The binder, a 126-residue nanobody, covered a surface of Peptidase S24 made of β-strands and adjoining loops, where aromatic and aliphatic side chains lay beside charged ones.

Target sequence: MKNADIHTGGSGGGFPSPAEHFPKGSLSLDDYLVKRPAATFFMRMEGEALVLQGICPGDILVVDRSLAPAPGDLAVVVVENEYLVRVWRKGKDGGVRLEAANPAFEPIDVPPRHPVDLFGKVTAVVRKL

Starting nanobody: QVQLQESGGGLVMTGGSLRLSCAVSGRTVSSLSMAWFRQAPGKEREFVSGMTASDGSTYSADSVKDRFTISRDKTKNTVYLQMNSLKPEDTAVYYCAATPFFLDGPPQFENPYKYWGQGTQVTVSS

In silico complex, binder last:
Amino acid sequence: MKNADIHTGGSGGGFPSPAEHFPKGSLSLDDYLVKRPAATFFMRMEGEALVLQGICPGDILVVDRSLAPAPGDLAVVVVENEYLVRVWRKGKDGGVRLEAANPAFEPIDVPPRHPVDLFGKVTAVVRKL
Amino acid sequence: QVQLQESGGGLVMTGGSLRLSCAVSGRTVSSLSMAWFRQAPGKEREFVSGMTASDGSTYSADSVKDRFTISRDKTKNTVYLQMNSLKPEDTAVYYCAATPFFLDGPPQFENPYKYWGQGTQVTVSS
Repeated sequence: MKNADIHTGGSGGGFPSPAEHFPKGSLSLDDYLVKRPAATFFMRMEGEALVLQGICPGDILVVDRSLAPAPGDLAVVVVENEYLVRVWRKGKDGGVRLEAANPAFEPIDVPPRHPVDLFGKVTAVVRKL
Repeated sequence: QVQLQESGGGLVMTGGSLRLSCAVSGRTVSSLSMAWFRQAPGKEREFVSGMTASDGSTYSADSVKDRFTISRDKTKNTVYLQMNSLKPEDTAVYYCAATPFFLDGPPQFENPYKYWGQGTQVTVSS
């Protein structure tokens, strides 16, 4: 269970301390990316709806089901029994507008009387090379 | 749209073997976490065995882990459940289920699974 010594701080200096001053531990990407494990799921991005935001097919999305998206956030939603990943926007009359980051994809307008079937908010994207 | 179709159920004697199949359409099987659930009469549906979308690793419930094996054939876009050493307690309707989501393994509860097959009956007689 050894780790790389990764140093962080306001000054950007090293972490030269003996274990005595600061607890030693590995940098855990899982701990950094997953704040609420019981509410967090992973999925792969499929299709090209978000390519202009640099999110490509095969990327792993970190999805937190405990969070509601704000305008501009990425959300996983269910539309016509399919999972989609879209940019959450305010729509007309209190509804929701779901946008792609790709002009080849039409926005989806969801009226207020048919609430969006929200799965969760995308909080991170991970790409393994 | 993702659709799942189970097959291979039937009547088998105690100690026998059976292989269930789940044909997947609408998505590549490797892009989905796949699981088998079962429901015996009067009981809640329970997780049996699953395979994660992330790397294809598998997990089976303790009650079946030494007897049942989940696998997939990417060419046929199909998931299998090989059931060996069957017991009367294995009698149930078996369902194939799928989700694009994964954890450190396949999700073991129904919630994340949106796509379900119709079920196939397995009856184990003494």

Numbering ran sequentially along each chain, not by an antibody scheme. At the start, Phe101 of the binder's CDR3 loop lay against target Phe41, Met43, Val76, Tyr83 and Phe119, and its neighbour Phe102 paired backbones with target Phe42. CDR1 reached target Glu46, and CDR2 reached target Arg44. All structures were predicted, and every effect came from comparing computed interfaces, not from measurement.

## Mutant 1: S31Y

Binder Ser31, in CDR1, only grazed target Glu46. S31Y, binder against the target: a predicted improvement on the starting design, and carried forward.

Tyr31 rested against target Arg44, Met45 and Glu46, and the backbone of binder Ala53 gained a hydrogen bond to that arginine. The ring probably covered surface that serine was too short to reach.

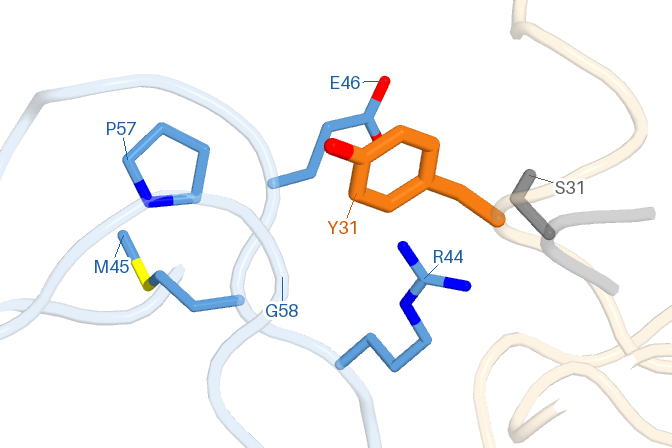
S31Y near target Arg44, Met45 and Glu46, with the old side chain gray, the new one orange and target residues blue. Throughout, dashed lines are the polar contacts of just the one model drawn; some don't hold up in repeat predictions, and the text doesn't count them.

## Mutant 2: P100L

Binder Pro100, in CDR3, sat against target Tyr83. Owing to P100L, the complex was predicted to weaken greatly, and proline stayed.

The mutant could not be placed reliably on the target, so its contacts were unknown. Proline's rigid ring may have helped to shape the loop.

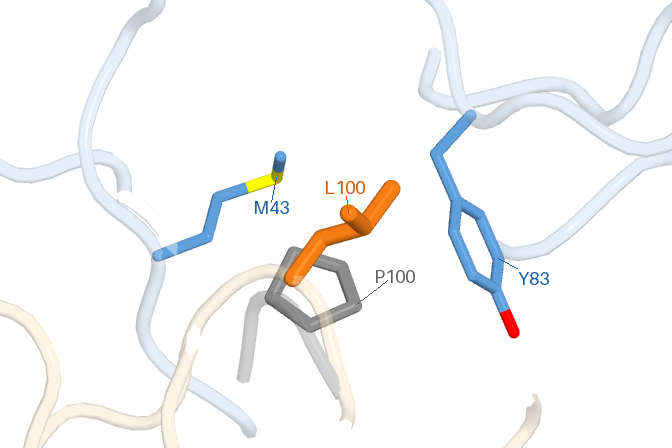
P100L laid onto the earlier design's pose, beside target Met43 and Tyr83.

## Mutant 3: Y115Q

In the best design so far, binder Tyr115 in CDR3 hydrogen-bonded to the backbone of target Asn81. Bearing Y115Q, the binder was predicted to bind more strongly, and the mutation joined S31Y.

Gln115 kept that bond, and binder Pro100 gained a backbone-to-backbone hydrogen bond with target Arg44. Binder Tyr31 moved from that arginine to target Pro57 and Gly58, while binder Pro112 left target Phe41 and binder Lys114 lost its hydrogen bond to target Asn81. The slimmer glutamine may have let the loops settle differently.

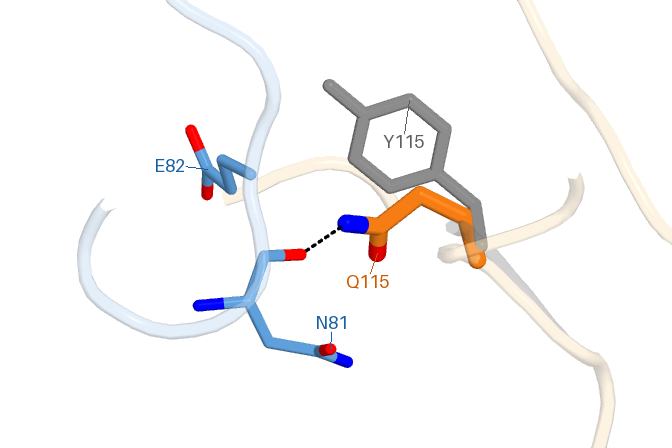
Y115Q near target Asn81 and Glu82, with the old binder laid onto the new pose.

## Mutant 4: A53E

Binder Ala53, in CDR2, hydrogen-bonded through its backbone to target Arg44. For A53E, relative to the best design so far, predicted binding deteriorated sharply, and the mutant was dropped.

Glu53 lay against the arginine in a salt bridge, and binder Pro112 regained target Phe41. However, binder Ser54 lost its backbone bond to the arginine, and binder Tyr31 left target Pro57 and Gly58. The charge pair apparently did not repay the contacts it displaced.

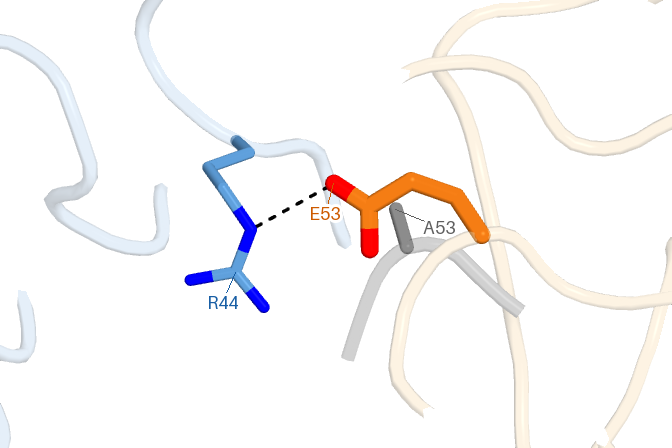
A53E beside target Arg44.

## Mutant 5: L32Y+A53E+L103E

Binder Leu32 in CDR1 brushed target Glu46, binder Ala53 had its backbone bond to target Arg44, and binder Leu103 in CDR3 leaned on target Phe41. This combination against the target: a predicted improvement on the best design so far, with all three mutations kept.

Tyr32 lay against target Glu46, but neither new glutamate held a lasting contact. Binder Arg27 switched its salt bridge from target Glu46 to Glu82, and the backbones of binder Val29 and Ser30 bonded to the vacated glutamate. Binder Ser54 lost its backbone bond to target Arg44. The rearranged CDR1 may have helped, though this mutant could not assign credit to any one mutation.

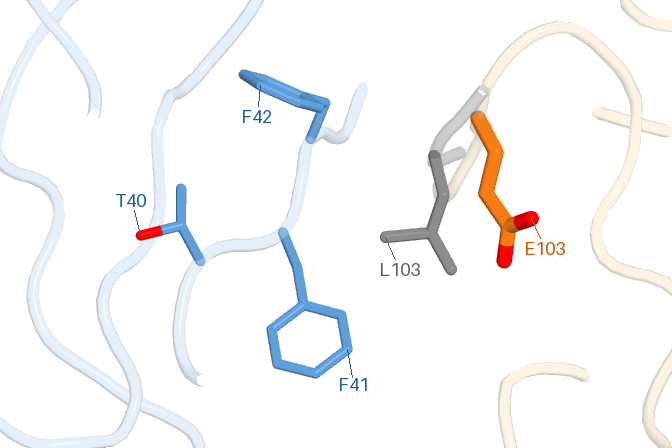
L103E near target Thr40, Phe41 and Phe42.

## Mutant 6: P100L

Binder Pro100 now touched target Met43 and Tyr83 and paired backbones with target Arg44. Owing to P100L, the modelled complex weakened greatly, and the mutant was set aside.

Leu100 kept the backbone bond and target Met43 but traded target Tyr83 for Glu46. Binder Arg27 returned to that glutamate, which lost its bonds to binder Val29 and Ser30. Leucine seemed to intrude on the site used by CDR1.

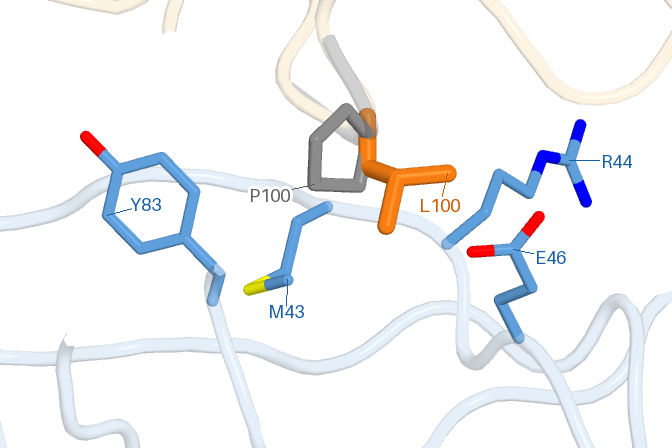
P100L among target Met43, Arg44, Glu46 and Tyr83.

## Mutant 7: Y31S

Binder Tyr31 covered target Arg44, Glu46, Pro57 and Gly58, with a backbone hydrogen bond to the glutamate. Bearing Y31S, the binder was expected to bind far less strongly, so tyrosine remained.

Ser31 scarcely reached target Arg44. Binder Arg27 and Tyr32 made new polar contacts with target Glu46, but binder Val29 and Ser30 lost theirs. The reversal supported the idea that the ring anchored CDR1.

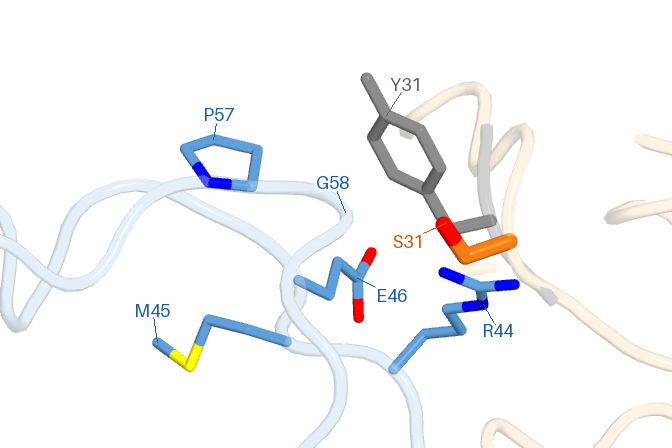
Y31S near target Arg44, Glu46, Pro57 and Gly58.

## Mutant 8: S30R

Binder Ser30, in CDR1, hydrogen-bonded through its backbone to target Glu46. For S30R, predicted binding persisted about unchanged from the best design so far, which kept its serine.

Arg30 made the same bond, probably because a main-chain contact depended little on the side chain.

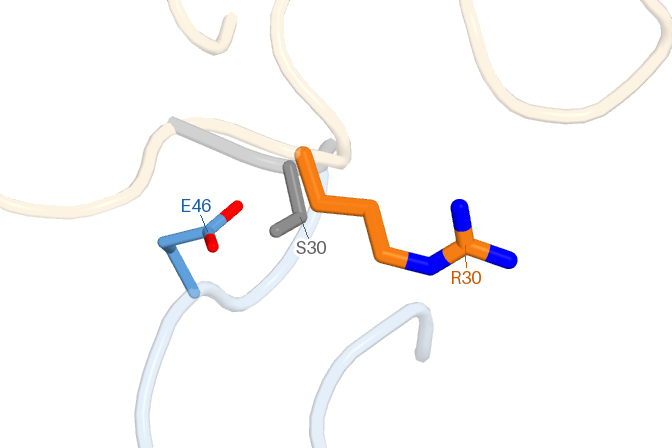
S30R beside target Glu46, with the old binder laid onto the new pose.

## Mutant 9: E110D

Binder Glu110, in CDR3, had no stable contact with the target. E110D, binder against the target: a large predicted regression from the best design so far, and not kept.

Asp110 formed a salt bridge with target Arg65. Binder Gln1 reached target Glu82 and binder Arg27 reached target Glu46, but the backbones of binder Val29, Ser30 and Tyr31 all released the latter. The new arrangement may have come at the expense of CDR1's fit.

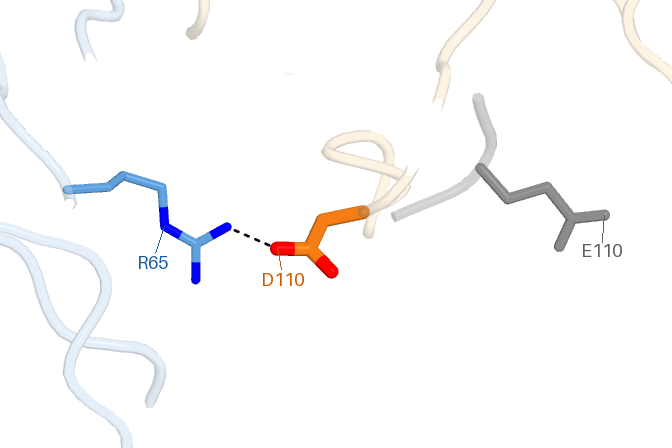
E110D beside target Arg65, with the old binder laid onto the new pose.

## Mutant 10: D104W

Binder Asp104, in CDR3, did not consistently touch the target. Owing to D104W, the complex was predicted to weaken severely, and aspartate stayed.

No trustworthy pose emerged, so contacts could not explain the result. A bulky ring in place of a small charged group may have disturbed the loop itself.

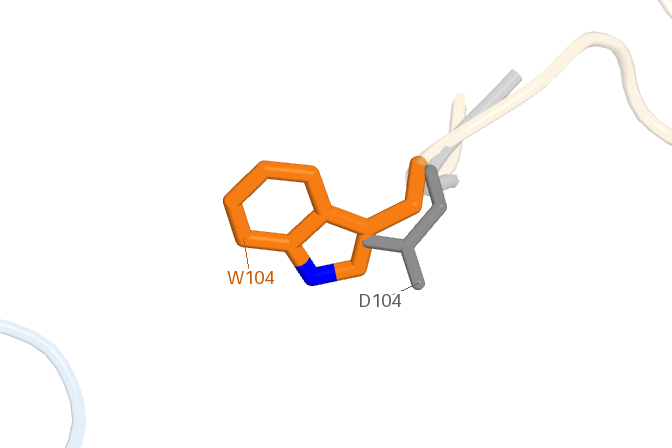
D104W laid onto the earlier design's pose, with no target residue close enough to draw.

## Mutant 11: P100L+D104W+E110D

Binder Pro100 engaged target Met43, Arg44 and Tyr83, whereas binder Asp104 and Glu110 had no regular partners. Bearing these three substitutions, the binder was predicted to bind less strongly, and none was adopted.

Leu100 again exchanged target Tyr83 for Glu46, binder Trp104 found no partner, and binder Asp110 skimmed that tyrosine. Binder Glu53 bridged to target Arg44 and binder Phe109 met target Phe41, but binder Arg27, Val29 and Ser30 lost polar contacts. The gains may have softened the loss, although individual contributions could not be separated.

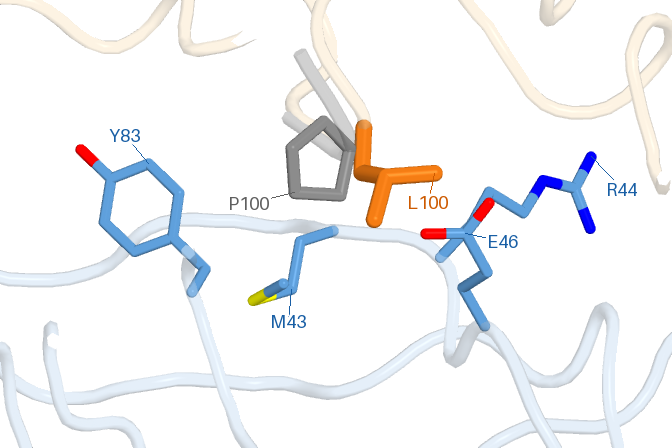
P100L within the combined mutant, near target Met43, Arg44, Glu46 and Tyr83.

## Mutant 12: P112L

Binder Pro112, in CDR3, made a backbone hydrogen bond to target Tyr83. For P112L, relative to the best design so far, predicted binding improved, and the mutation was carried forward.

Leu112 kept the bond and nestled against target Phe41 and Phe119, while binder Gln1, in the framework, bonded to the backbone of target Glu80. The longer hydrophobic side chain probably buried more of the aromatic patch.

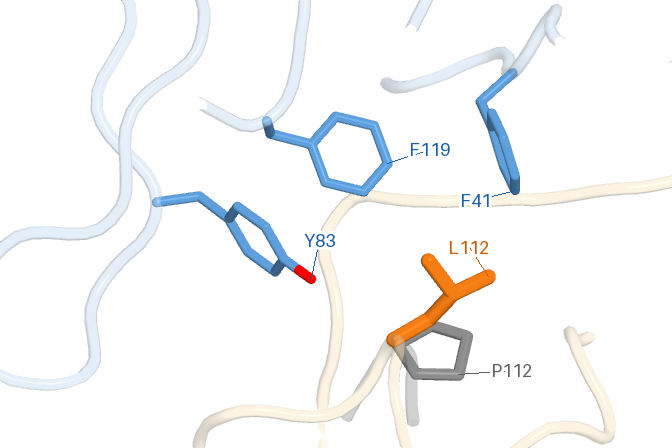
P112L beside target Phe41, Tyr83 and Phe119.

## Mutant 13: P100L

With Leu112 in place, binder Pro100 still contacted target Met43, Arg44 and Tyr83. P100L, binder against the target: a steep predicted regression from the best design so far, and discarded.

Leu100 once more left target Tyr83 for Glu46. Binder Arg27 moved onto that glutamate, and binder Ser30 and Tyr31 lost their backbone bonds to it, again suggesting interference with CDR1.

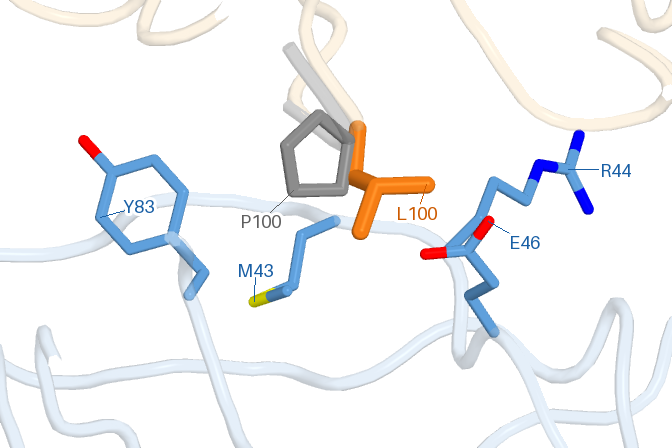
P100L with target Met43, Arg44, Glu46 and Tyr83.

## Mutant 14: E110D

Binder Glu110 still lacked a steady partner on the target. With E110D, the modelled complex stayed about as strong as before, and glutamate was retained.

This time Asp110 made no lasting contact, and CDR1 kept its bonds. The earlier penalty thus appeared to depend on the background, with binder Leu112 perhaps now steadying the pose.

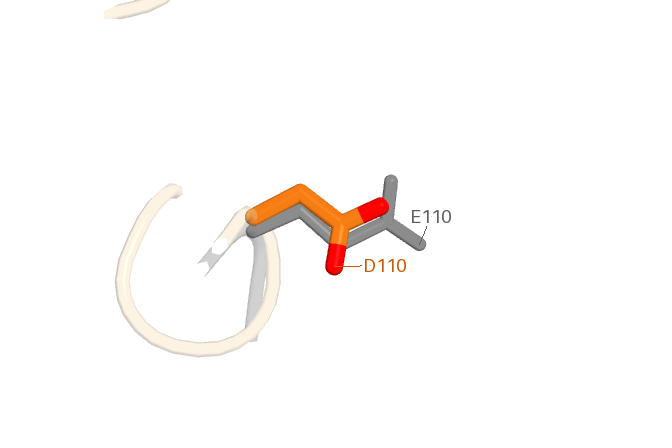
E110D, with no target residue close enough to draw.

## Mutant 15: E103L

Binder Glu103 had no persistent contact with the target. Bearing E103L, which restored the starting residue, the binder was predicted to bind far less strongly, so glutamate stayed.

Leu103 made no persistent contact either, leaving the loss unexplained by the interface. The reversal did isolate a preference for glutamate here, possibly through charge or loop conformation.

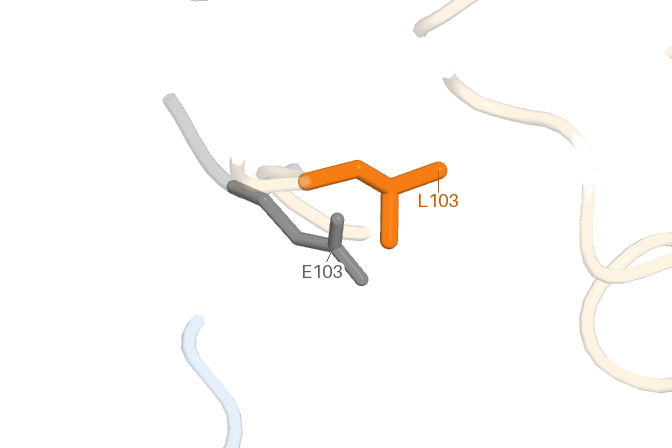
E103L, with no target residue near enough to show.

## Mutant 16: L112E

Binder Leu112 lay on target Phe41 and Phe119, with a backbone bond to target Tyr83. For L112E, relative to the best design so far, computed binding deteriorated greatly, and leucine was kept.

The mutant's placement was too uncertain to read contacts from. A carboxylate would probably have been costly to bury against phenylalanine rings.

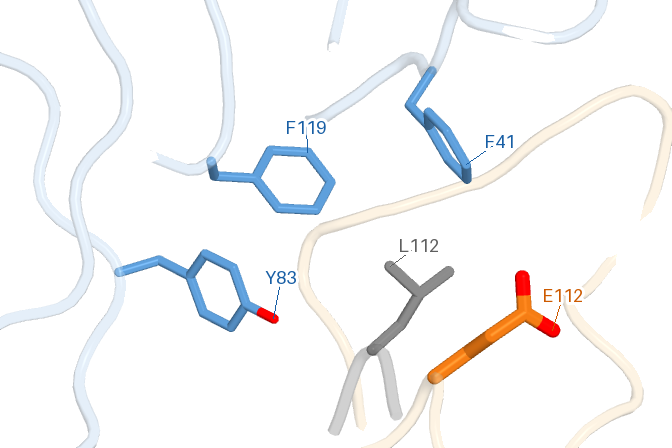
L112E near target Phe41, Tyr83 and Phe119.

## Mutant 17: D104W

Binder Asp104 remained without a firm target contact. D104W, binder against the target: a predicted regression from the best design so far, and not adopted.

Trp104 found no partner, and binder Gln1 lost its bond to target Glu80. That small change did not clearly account for the outcome.

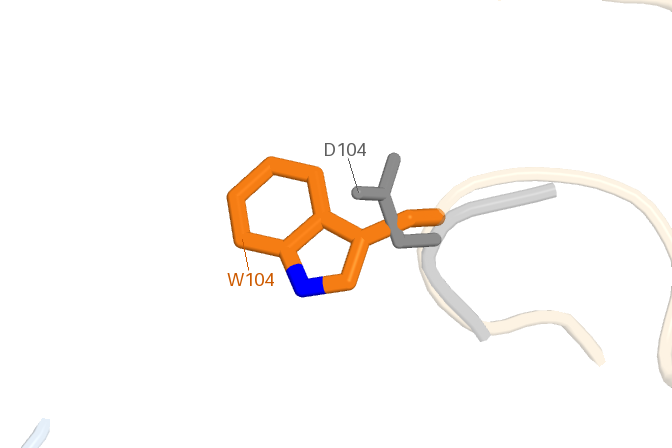
D104W, with no target residue within drawing range.

## Mutant 18: P100L+E103L+E110D

Binder Pro100 held target Met43, Arg44 and Tyr83, while binder Glu103 and Glu110 had no stable contacts. Owing to these mutations together, the complex was predicted to weaken greatly, and the mutant was dropped.

Leu100 swapped target Tyr83 for Glu46, binder Leu103 grazed target Thr40 and Phe42, and binder Asp110 stayed unengaged. Binder Tyr32 and Asn111 gained hydrogen bonds, but binder Arg27 lost its salt bridge to target Glu82 and binder Ser30 its bond to target Glu46. The result was consistent with P100L and E103L each being costly alone.

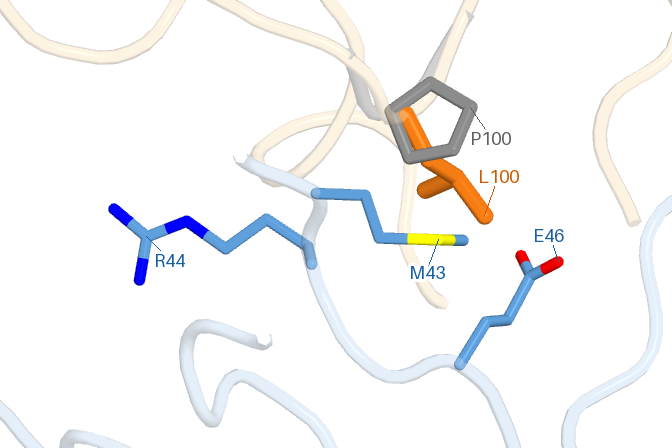
P100L near target Met43, Arg44 and Glu46, with the old binder laid onto the new pose.

## The resulting design

Mutant 12 was the best overall. It carried S31Y+L32Y+A53E+L103E+P112L+Y115Q and was predicted to bind far better than the start, with a confidently modelled interface.

Final sequence: QVQLQESGGGLVMTGGSLRLSCAVSGRTVSYYSMAWFRQAPGKEREFVSGMTESDGSTYSADSVKDRFTISRDKTKNTVYLQMNSLKPEDTAVYYCAATPFFEDGPPQFENLYKQWGQGTQVTVSS

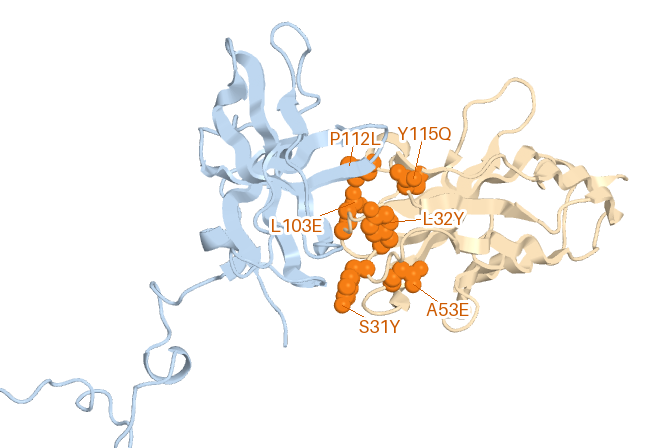
The whole final complex, with the target pale blue, the binder pale orange and side chains that differ from the start as orange spheres.

## What the predictions favored

The predictions favored a hydrophobic CDR3 over target Phe41, Met43, Tyr83 and Phe119, with compact proline at binder position 100 and leucine at 112. Binder Phe101 and Phe102 were central to this patch, though never varied, and backbone pairing with target Phe42 and Arg44 ran alongside it.

At the rim, they favored tyrosine at binder position 31, over target Arg44, Pro57 and Gly58. The best design offered CDR1 backbone bonds to target Glu46 and paired binder Arg27 with target Glu82. Glutamine was preferred to tyrosine at binder position 115, and glutamate to leucine at 103 despite its lack of a steady contact. Position 30 accepted serine or arginine, while 110 tolerated aspartate only once Leu112 was present.

In the binder, the predictions argued against leucine at 100, serine at 31, glutamate at 112 and tryptophan at 104, and against new salt bridges gained at the cost of existing packing or backbone hydrogen bonds unless other contacts made up the loss.